# Nanobody recognition of a Bacteroidales carrier-like protein

A methionine on a β-strand offers its flexible, sulfur-containing side chain to any partner that can fit around it. It belongs to the target, a putative Se/S carrier protein-like domain-containing protein from Bacteroidales, and the binder is a nanobody. All structures and binding outcomes described here come from computational prediction, not from measurement.

Target sequence: MSQPTKTAVFKTARMVIKADNACRQSGLAVKVIPVPPSVSSDCGMCLEIAAAEVEPFKALMASLNIEMKIYDNNLI

Starting nanobody: QLQLVESGGGLVQAGGSMRLSCAASGSISGGMMGWHRQAPGKQRELVAAILDGGTGYDDSVKGRFTISRDNTKNTVYLQMNSLKVEDTAVYYCARLDLGRGREDYWGQGTQVTVSS

Here is the predicted structure of the unmutated complex.
């Protein structure tokens, strides 16, 4: 049974990789995945995040000055 | 099932170069492939990824590592230059485009040891 997740989309692959590694260091569960077909992205990759971890994830991204947009996976 | 086999690891002096290969048992075109590494006692980290039209790198390897692939040989490469002791890790190749399960396809890993 899948857990609820959200998708964070970034401008560049470098930002995705930086965010992924920062989350792992902070104990946040994330996964690098290809962008869903319904989402337009210049870099083609994004992060999947457990819905329960979205708020600490947003706080971490803000603290690192990493811009991203979060999508609800059940809408894409 | 797709199988991934890494090769090319070993011992190298700091400042040296090494090229890793990842042979896939089937097509890797149209997918996202990545190189991850895990040093003893640390979390596995994504260091490089490649997909159609682009590549991405972790800041710790940018300018020193280059990911590439040859779709006709179903092989992904990691060229590692200017190696540092902190690059010492087991390096894993992965196919990352499967979402469900979160543990797409992974190789067994190849040890890279950088000595000072």
């Amino acid at each position: 049974m899948s857990q609820p997740t959200k998708t964070a989309v970034f401008k560049t692959a470098r930002m995705v990789i930086k965010a992924d590694n920062a989350c792992r260091q902070s104990g946040l569960a994330v996964k690098v995945i290809p962008v869903p077909p319904s989402v337009s992205s210049d870099c083609g990759m994004c992060l999947e995040i457990a819905a329960a971890e979205v708020e600490p994830f947003k706080a971490l991204m803000a603290s690192l000055n990493i811009e991203m947009k979060i999508y609800d996976n059940n809408l894409i | 099932q797709l199988q991934l086999v890494e090769s090319g690891g070993g011992l190298v002096q700091a400042g040296g170069s090494m090229r890793l290969s990842c042979a896939a048992s089937g097509s890797i075109s149209g997918g996202m492939m990545g190189w991850h590494r895990q040093a003893p006692g640390k979390q596995r980290e994504l260091v490089a990824a490649i997909l159609d039209g682009g590549t991405g790198y972790d800041d710790s390897v940018k300018g020193r590592f280059t990911i590439s692939r040859d779709n006709t040989k179903n092989t992904v490469y990691l060229q590692m230059n200017s190696l540092k002791v902190e690059d010492t890790a087991v390096y894993y190749c992965a196919r990352l485009d499967l979402g469900r399960g979160r543990e797409d396809y992974w190789g067994q890993g190849t040890q890279v040891t950088v000595s000072s």

Numbering is sequential along each chain and follows no antibody scheme. The methionine is target M45, which forms a nonpolar patch with V32, I33, P34 and G44. The starting nanobody meets this patch with M32 of CDR1, A49 and L51 of CDR2, and D97 of CDR3. Along a target helix, binder L46 rests on I17, binder D58 hydrogen-bonds to N21, and binder D59 forms a salt bridge with R14. Binder R102 makes a backbone hydrogen bond to target K31.

Each design adds substitutions to the current lead, the best nanobody so far, and is compared with it.

## 1. G99S + D104T

Both positions lie in CDR3, where G99 grazes target I33 and D104 has no lasting contact. The pair is predicted to weaken binding, so the starting nanobody remains the current lead. No reliable bound arrangement emerges. Serine may restrict a turn that glycine allows, but its effect cannot be separated from the loss of the aspartate.

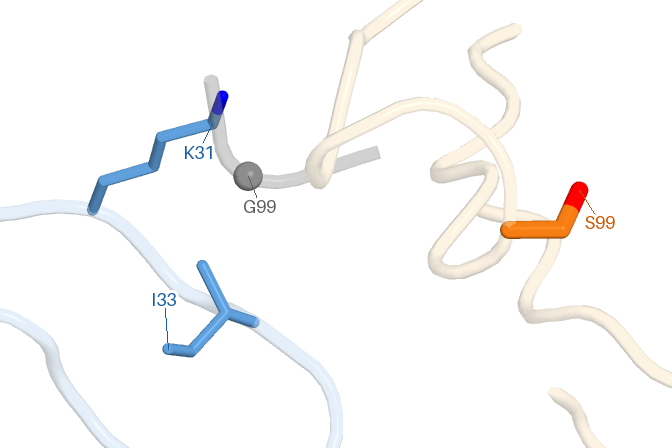
G99S overlaid on the earlier pose near target K31 and I33, with the old side chain gray, the new one orange and target residues blue. The close-ups each come from a single predicted structure, whose polar contacts are dashed; a bond that most other predictions lack is treated as absent in the text.

## 2. G56L

G56 in CDR2 lightly touches A13 and I17 on the target helix. Leucine here is predicted to weaken binding and is not kept. The variant cannot be placed with confidence. Although the neighboring target residues are nonpolar, there is probably too little room for so large a side chain.

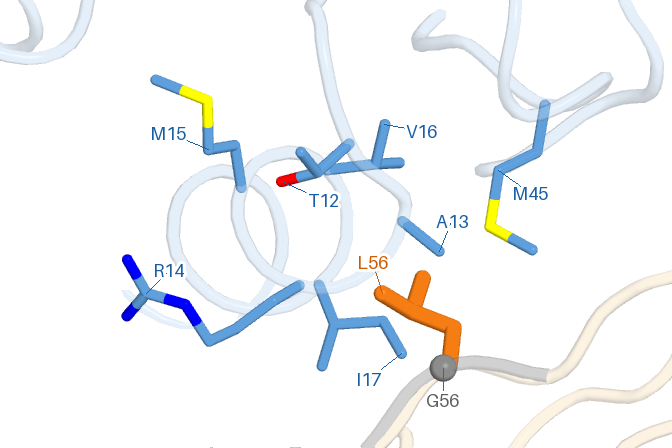
G56L overlaid on the earlier pose, with target A13, R14, I17 and M45.

## 3. G53D + D58Q

Within CDR2, G53 makes no steady contact, while D58 hydrogen-bonds to target N21. Together the substitutions are predicted to strengthen binding, and this design becomes the current lead.

D53 also finds no partner, and Q58 only brushes target I17 and N21, so the contacts do not explain the gain. A neutral amide may be easier than a carboxylate to shield from water beside I17, but either substitution could be responsible.

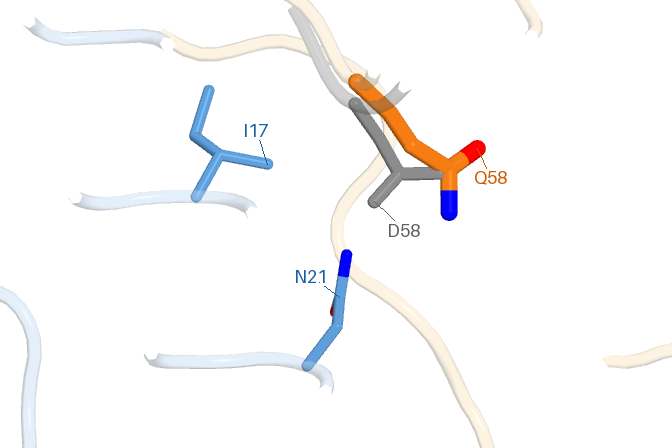
D58Q beside target I17 and N21.

## 4. R102G

In the current lead, R102 of CDR3 no longer holds a steady contact with the target. Replacing it with glycine is predicted to weaken binding, and the arginine stays. The model settles on no dependable pose. With no direct contact to lose, the cause may be indirect, such as altered flexibility or charge balance in this version of the loop.

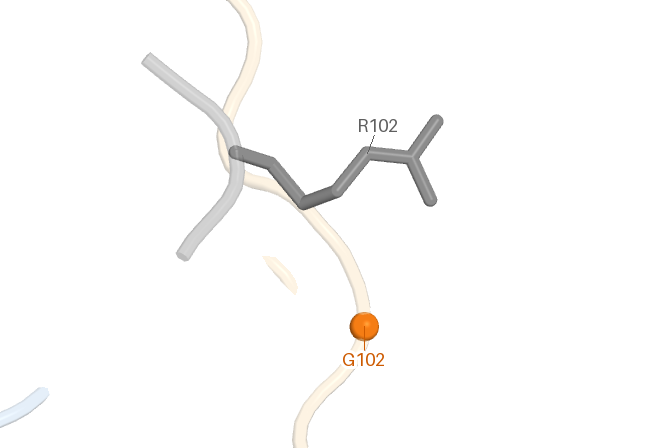
R102G overlaid on the earlier pose, with no target residue near enough to draw.

## 5. Y57R + R100H

Y57 in CDR2 skims target R14 and I17, and R100 in CDR3 just reaches target T5 and E48. The prediction is for greatly weakened binding, and the design is set aside. Its placement is uncertain, but electrostatics suggests two causes: a positive charge arrives near target R14, while another largely disappears near the acidic E48.

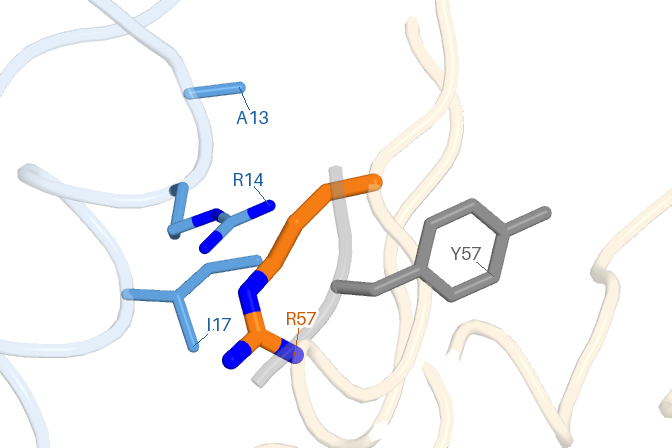
Y57R overlaid on the earlier pose, facing target A13, R14 and I17.

## 6. A49W + L96K

A49 in CDR2 sits against target M45, while L96 in CDR3 makes marginal contact with target V32. This combination is predicted to weaken binding sharply, and neither substitution is retained. No convincing complex forms in the model. Tryptophan may overfill the space beside the methionine, or lysine may bring an unpaired charge to the valine's nonpolar surface.

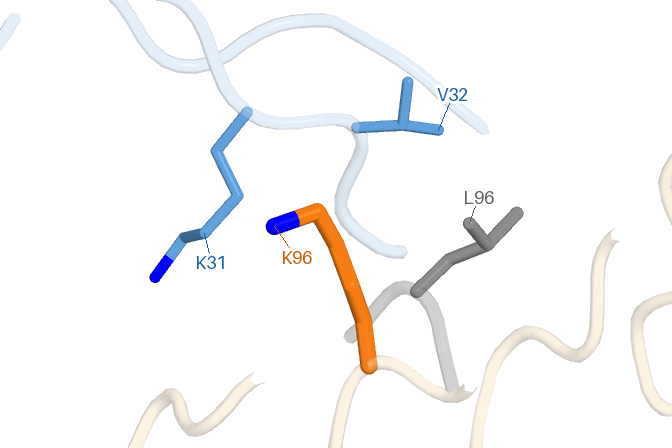
L96K overlaid on the earlier pose, near target K31 and V32.

## 7. M32I

Binder M32 in CDR1 lies across target V32, I33, P34 and M45. Isoleucine is predicted to strengthen binding and is carried forward in the current lead.

It keeps the packing against target I33, P34 and M45 but gives up V32. Elsewhere, an unfavorable approach between two positive residues, binder K62 and target R14, disappears. Isoleucine is β-branched and less flexible than methionine, so it may cover the patch at a smaller cost in conformational freedom.

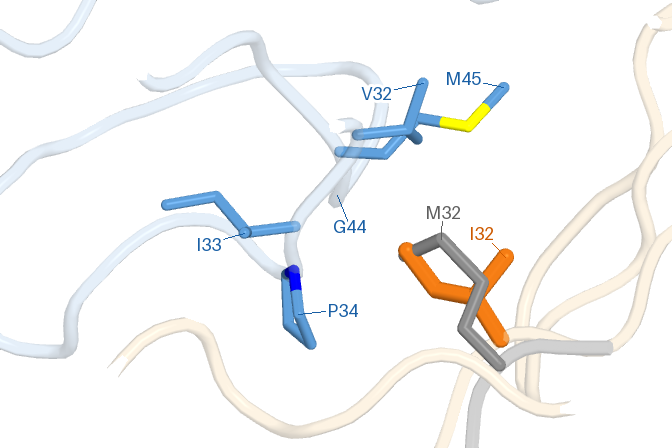
M32I among target V32, I33, P34, G44 and M45.

## 8. I32L + Q58D

Binder I32, which rests on target I33, P34 and M45, becomes its isomer leucine. Q58, at the fringe of target I17 and N21, returns to aspartate. Binding is predicted to weaken greatly, so the current lead stands. There is no trustworthy pose to inspect. Moving the branch point may spoil the fit at position 32, and restoring the charge at 58 may add a penalty.

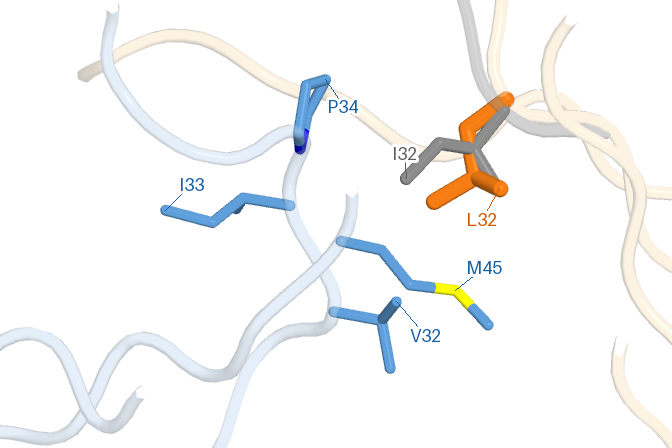
I32L overlaid on the earlier pose, with target V32, I33, P34 and M45.

## 9. L51K + G101K

L51 in CDR2 covers target G44 and M45, whereas G101 in CDR3 has no regular partner. The two lysines are predicted to weaken binding severely and are dropped. The modelled interface is unresolved. A charged group would be a poor match for the methionine surface, although a disturbed CDR3 turn could also contribute.

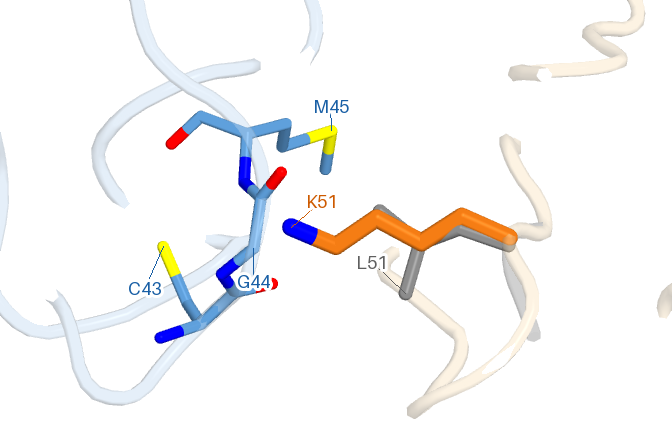
L51K overlaid on the earlier pose, beside target C43, G44 and M45.

## 10. I32L + D97A

Binder I32 packs against target I33, P34 and M45, and D97 of CDR3 lightly touches the first two. A large weakening of binding is predicted, leaving the current lead unchanged. The new contacts cannot be assigned with confidence. Suspicion falls on the shape of leucine, since design 8 shares I32L, but neither design tests it alone.

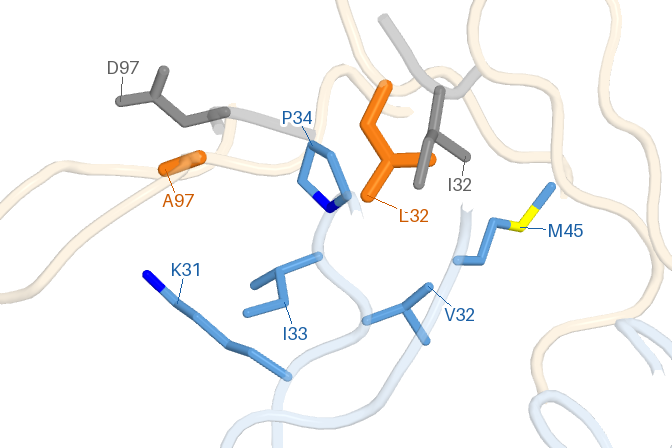
I32L + D97A with target K31, V32, I33, P34 and M45.

## 11. L51F + Q58N

In CDR2, L51 lies against target G44 and M45, and Q58 grazes target I17 and N21. These substitutions are predicted to weaken binding greatly and are not adopted. The model gives no secure placement. Each preserves the general chemistry of its position, which points to geometry: the rigid ring may crowd the patch, or the shorter amide may sit poorly against the helix.

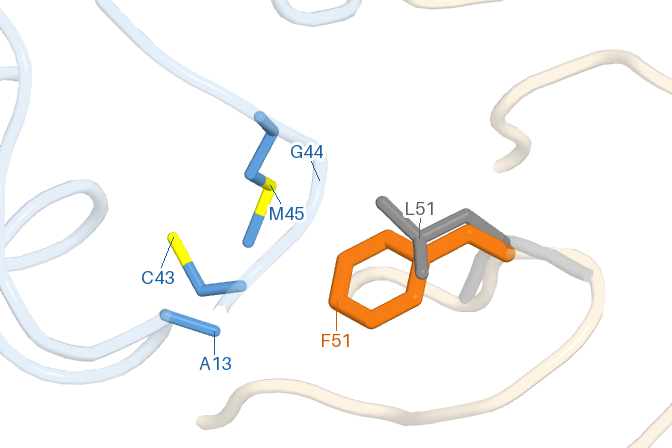
L51F overlaid on the earlier pose, near target A13, C43, G44 and M45.

## 12. D97A + R102G

Both CDR3 residues make only glancing contact, D97 with target I33 and P34, and R102 with target K31. The pair is predicted to strengthen binding greatly, and the design becomes the current lead.

A97 lies lightly along target K31 through P34, and G102 makes a backbone hydrogen bond to K31. Binder R100 also gains a hydrogen bond to the backbone of target N73. Removing a carboxylate beside nonpolar residues, together with glycine's freedom, may let the loop settle onto the strand.

Both substitutions appear earlier in designs with weaker predicted binding, so context matters. One possibility is that D97 and R102 balance each other's charge and are best removed together.

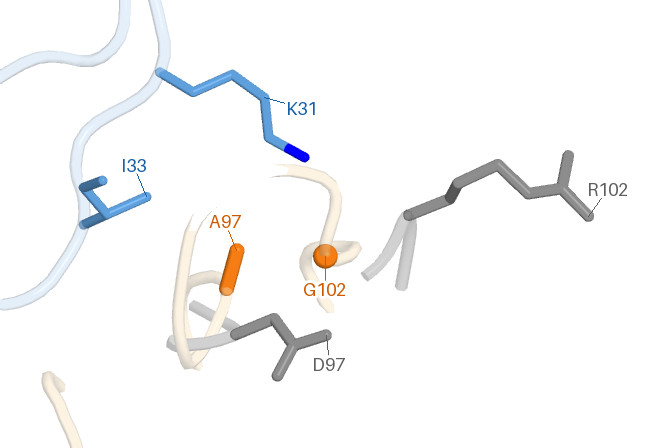
D97A + R102G near target K31 and I33.

## 13. Y57N + D104Y

Y57 of CDR2 brushes target R14 and I17, while D104 of CDR3 now just reaches target K31. The design is predicted to weaken binding sharply and goes no further. It yields no reliable pose, and such faint contacts hardly explain the loss. As in design 5, removing Y57 may deprive CDR2 of structural support, though both designs carry a second substitution.

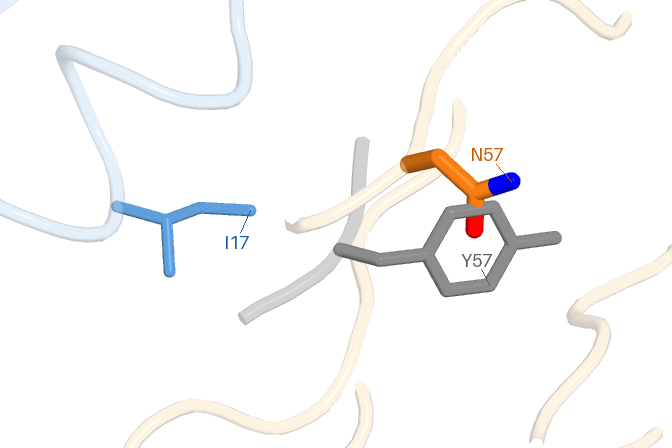
Y57N overlaid on the earlier pose, next to target I17.

## 14. L96N

L96 of CDR3 now packs against target V32. Asparagine is predicted to leave binding about the same, and the current lead keeps leucine. N96 preserves the packing and adds a hydrogen bond to the valine's backbone. That bond may roughly repay the cost of taking a polar amide out of water.

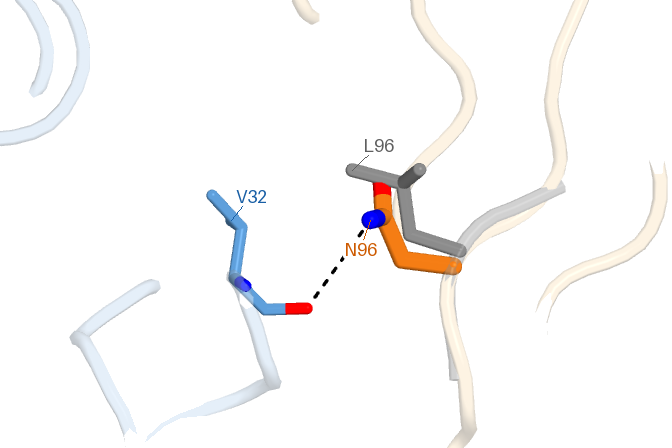
L96N beside target V32.

## 15. G56A

G56 of CDR2 remains at the edge of target A13 and I17. With alanine, predicted binding is essentially unchanged, so glycine stays. The new methyl group rests on target A13, but a backbone hydrogen bond between binder framework residue R44 and target R24 is lost, and these effects may cancel. Taken with design 2, this suggests room for a methyl group but not for leucine.

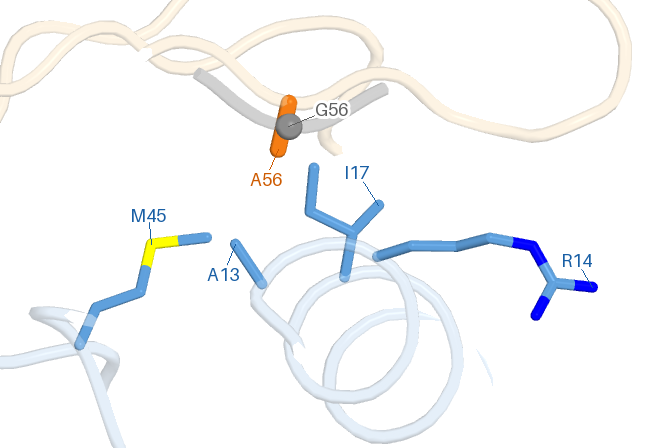
G56A with target A13, R14, I17 and M45.

## 16. L51R + L96Y

L51 in CDR2 contacts target G44 and M45, and L96 in CDR3 contacts target V32. Replacing both is predicted to weaken binding severely, and the leucines are retained. No credible pose is found. Arginine probably suits the methionine patch no better than lysine does, while tyrosine may be too bulky for a position that accepts leucine or asparagine.

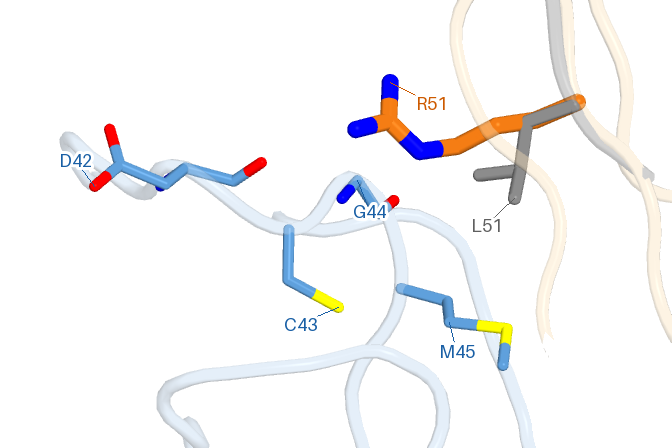
L51R overlaid on the earlier pose, near target D42, C43, G44 and M45.

## 17. R100E

R100 in CDR3 lies against target E48 and N73, hydrogen-bonding to both the side chain and the backbone of N73. Reversing its charge is predicted to weaken binding greatly, and the substitution is rejected. The variant has no well-defined bound position. Glutamate probably repels target E48, and its carboxylate cannot donate hydrogen bonds as arginine does.

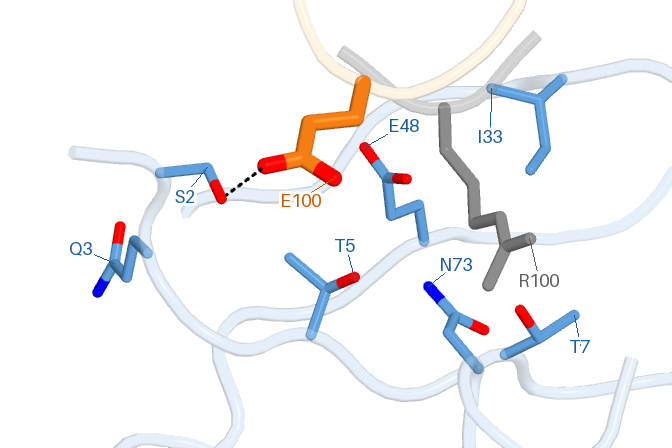
R100E with target T5, T7, I33, E48 and N73.

## The resulting nanobody

The best overall is design 12, which carries M32I + G53D + D58Q + D97A + R102G and is predicted to bind far more strongly than the starting nanobody.

Final sequence: QLQLVESGGGLVQAGGSMRLSCAASGSISGGIMGWHRQAPGKQRELVAAILDDGTGYQDSVKGRFTISRDNTKNTVYLQMNSLKVEDTAVYYCARLALGRGGEDYWGQGTQVTVSS

Its confidently modelled interface spans the nonpolar patch, the helix bearing target R14 through R24, and a polar region formed by target K31, E48 and N73.

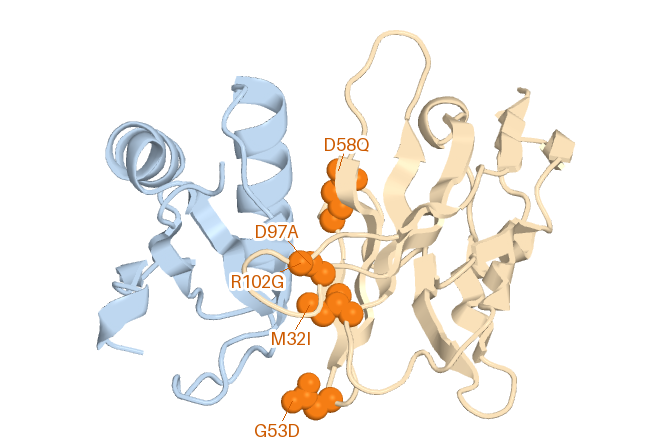
The whole final complex, with the target pale blue, the binder pale orange and side chains that differ from the start as orange spheres.

## What this target wants from a binder

The predictions favor closely fitted aliphatic side chains around target M45: isoleucine at binder position 32, alanine at 49 and leucine at 51. The evidence is most direct at 32, where isoleucine alone improves on methionine. Leucine at 32, tryptophan at 49, and lysine, arginine or phenylalanine at 51 all accompany large predicted losses, though always alongside another substitution.

Along the target helix, the favored design keeps binder L46 against I17 and N21, binder D59 paired with R14, and binder R44 hydrogen-bonded to R24. Position 56 does best when small, as glycine or alanine. Y57 is prudent to keep, and D53 and Q58 are supported as a pair.

In CDR3, the predictions favor arginine at 100, facing target E48 and N73, and strongly disfavor glutamate there. Position 96 can meet target V32 with either leucine or asparagine. Glycines at 101 and 102 make backbone hydrogen bonds to target E48 and K31, respectively. Alanine at 97 and glycine at 102 are best introduced together, since the predicted gain appears only when both are present.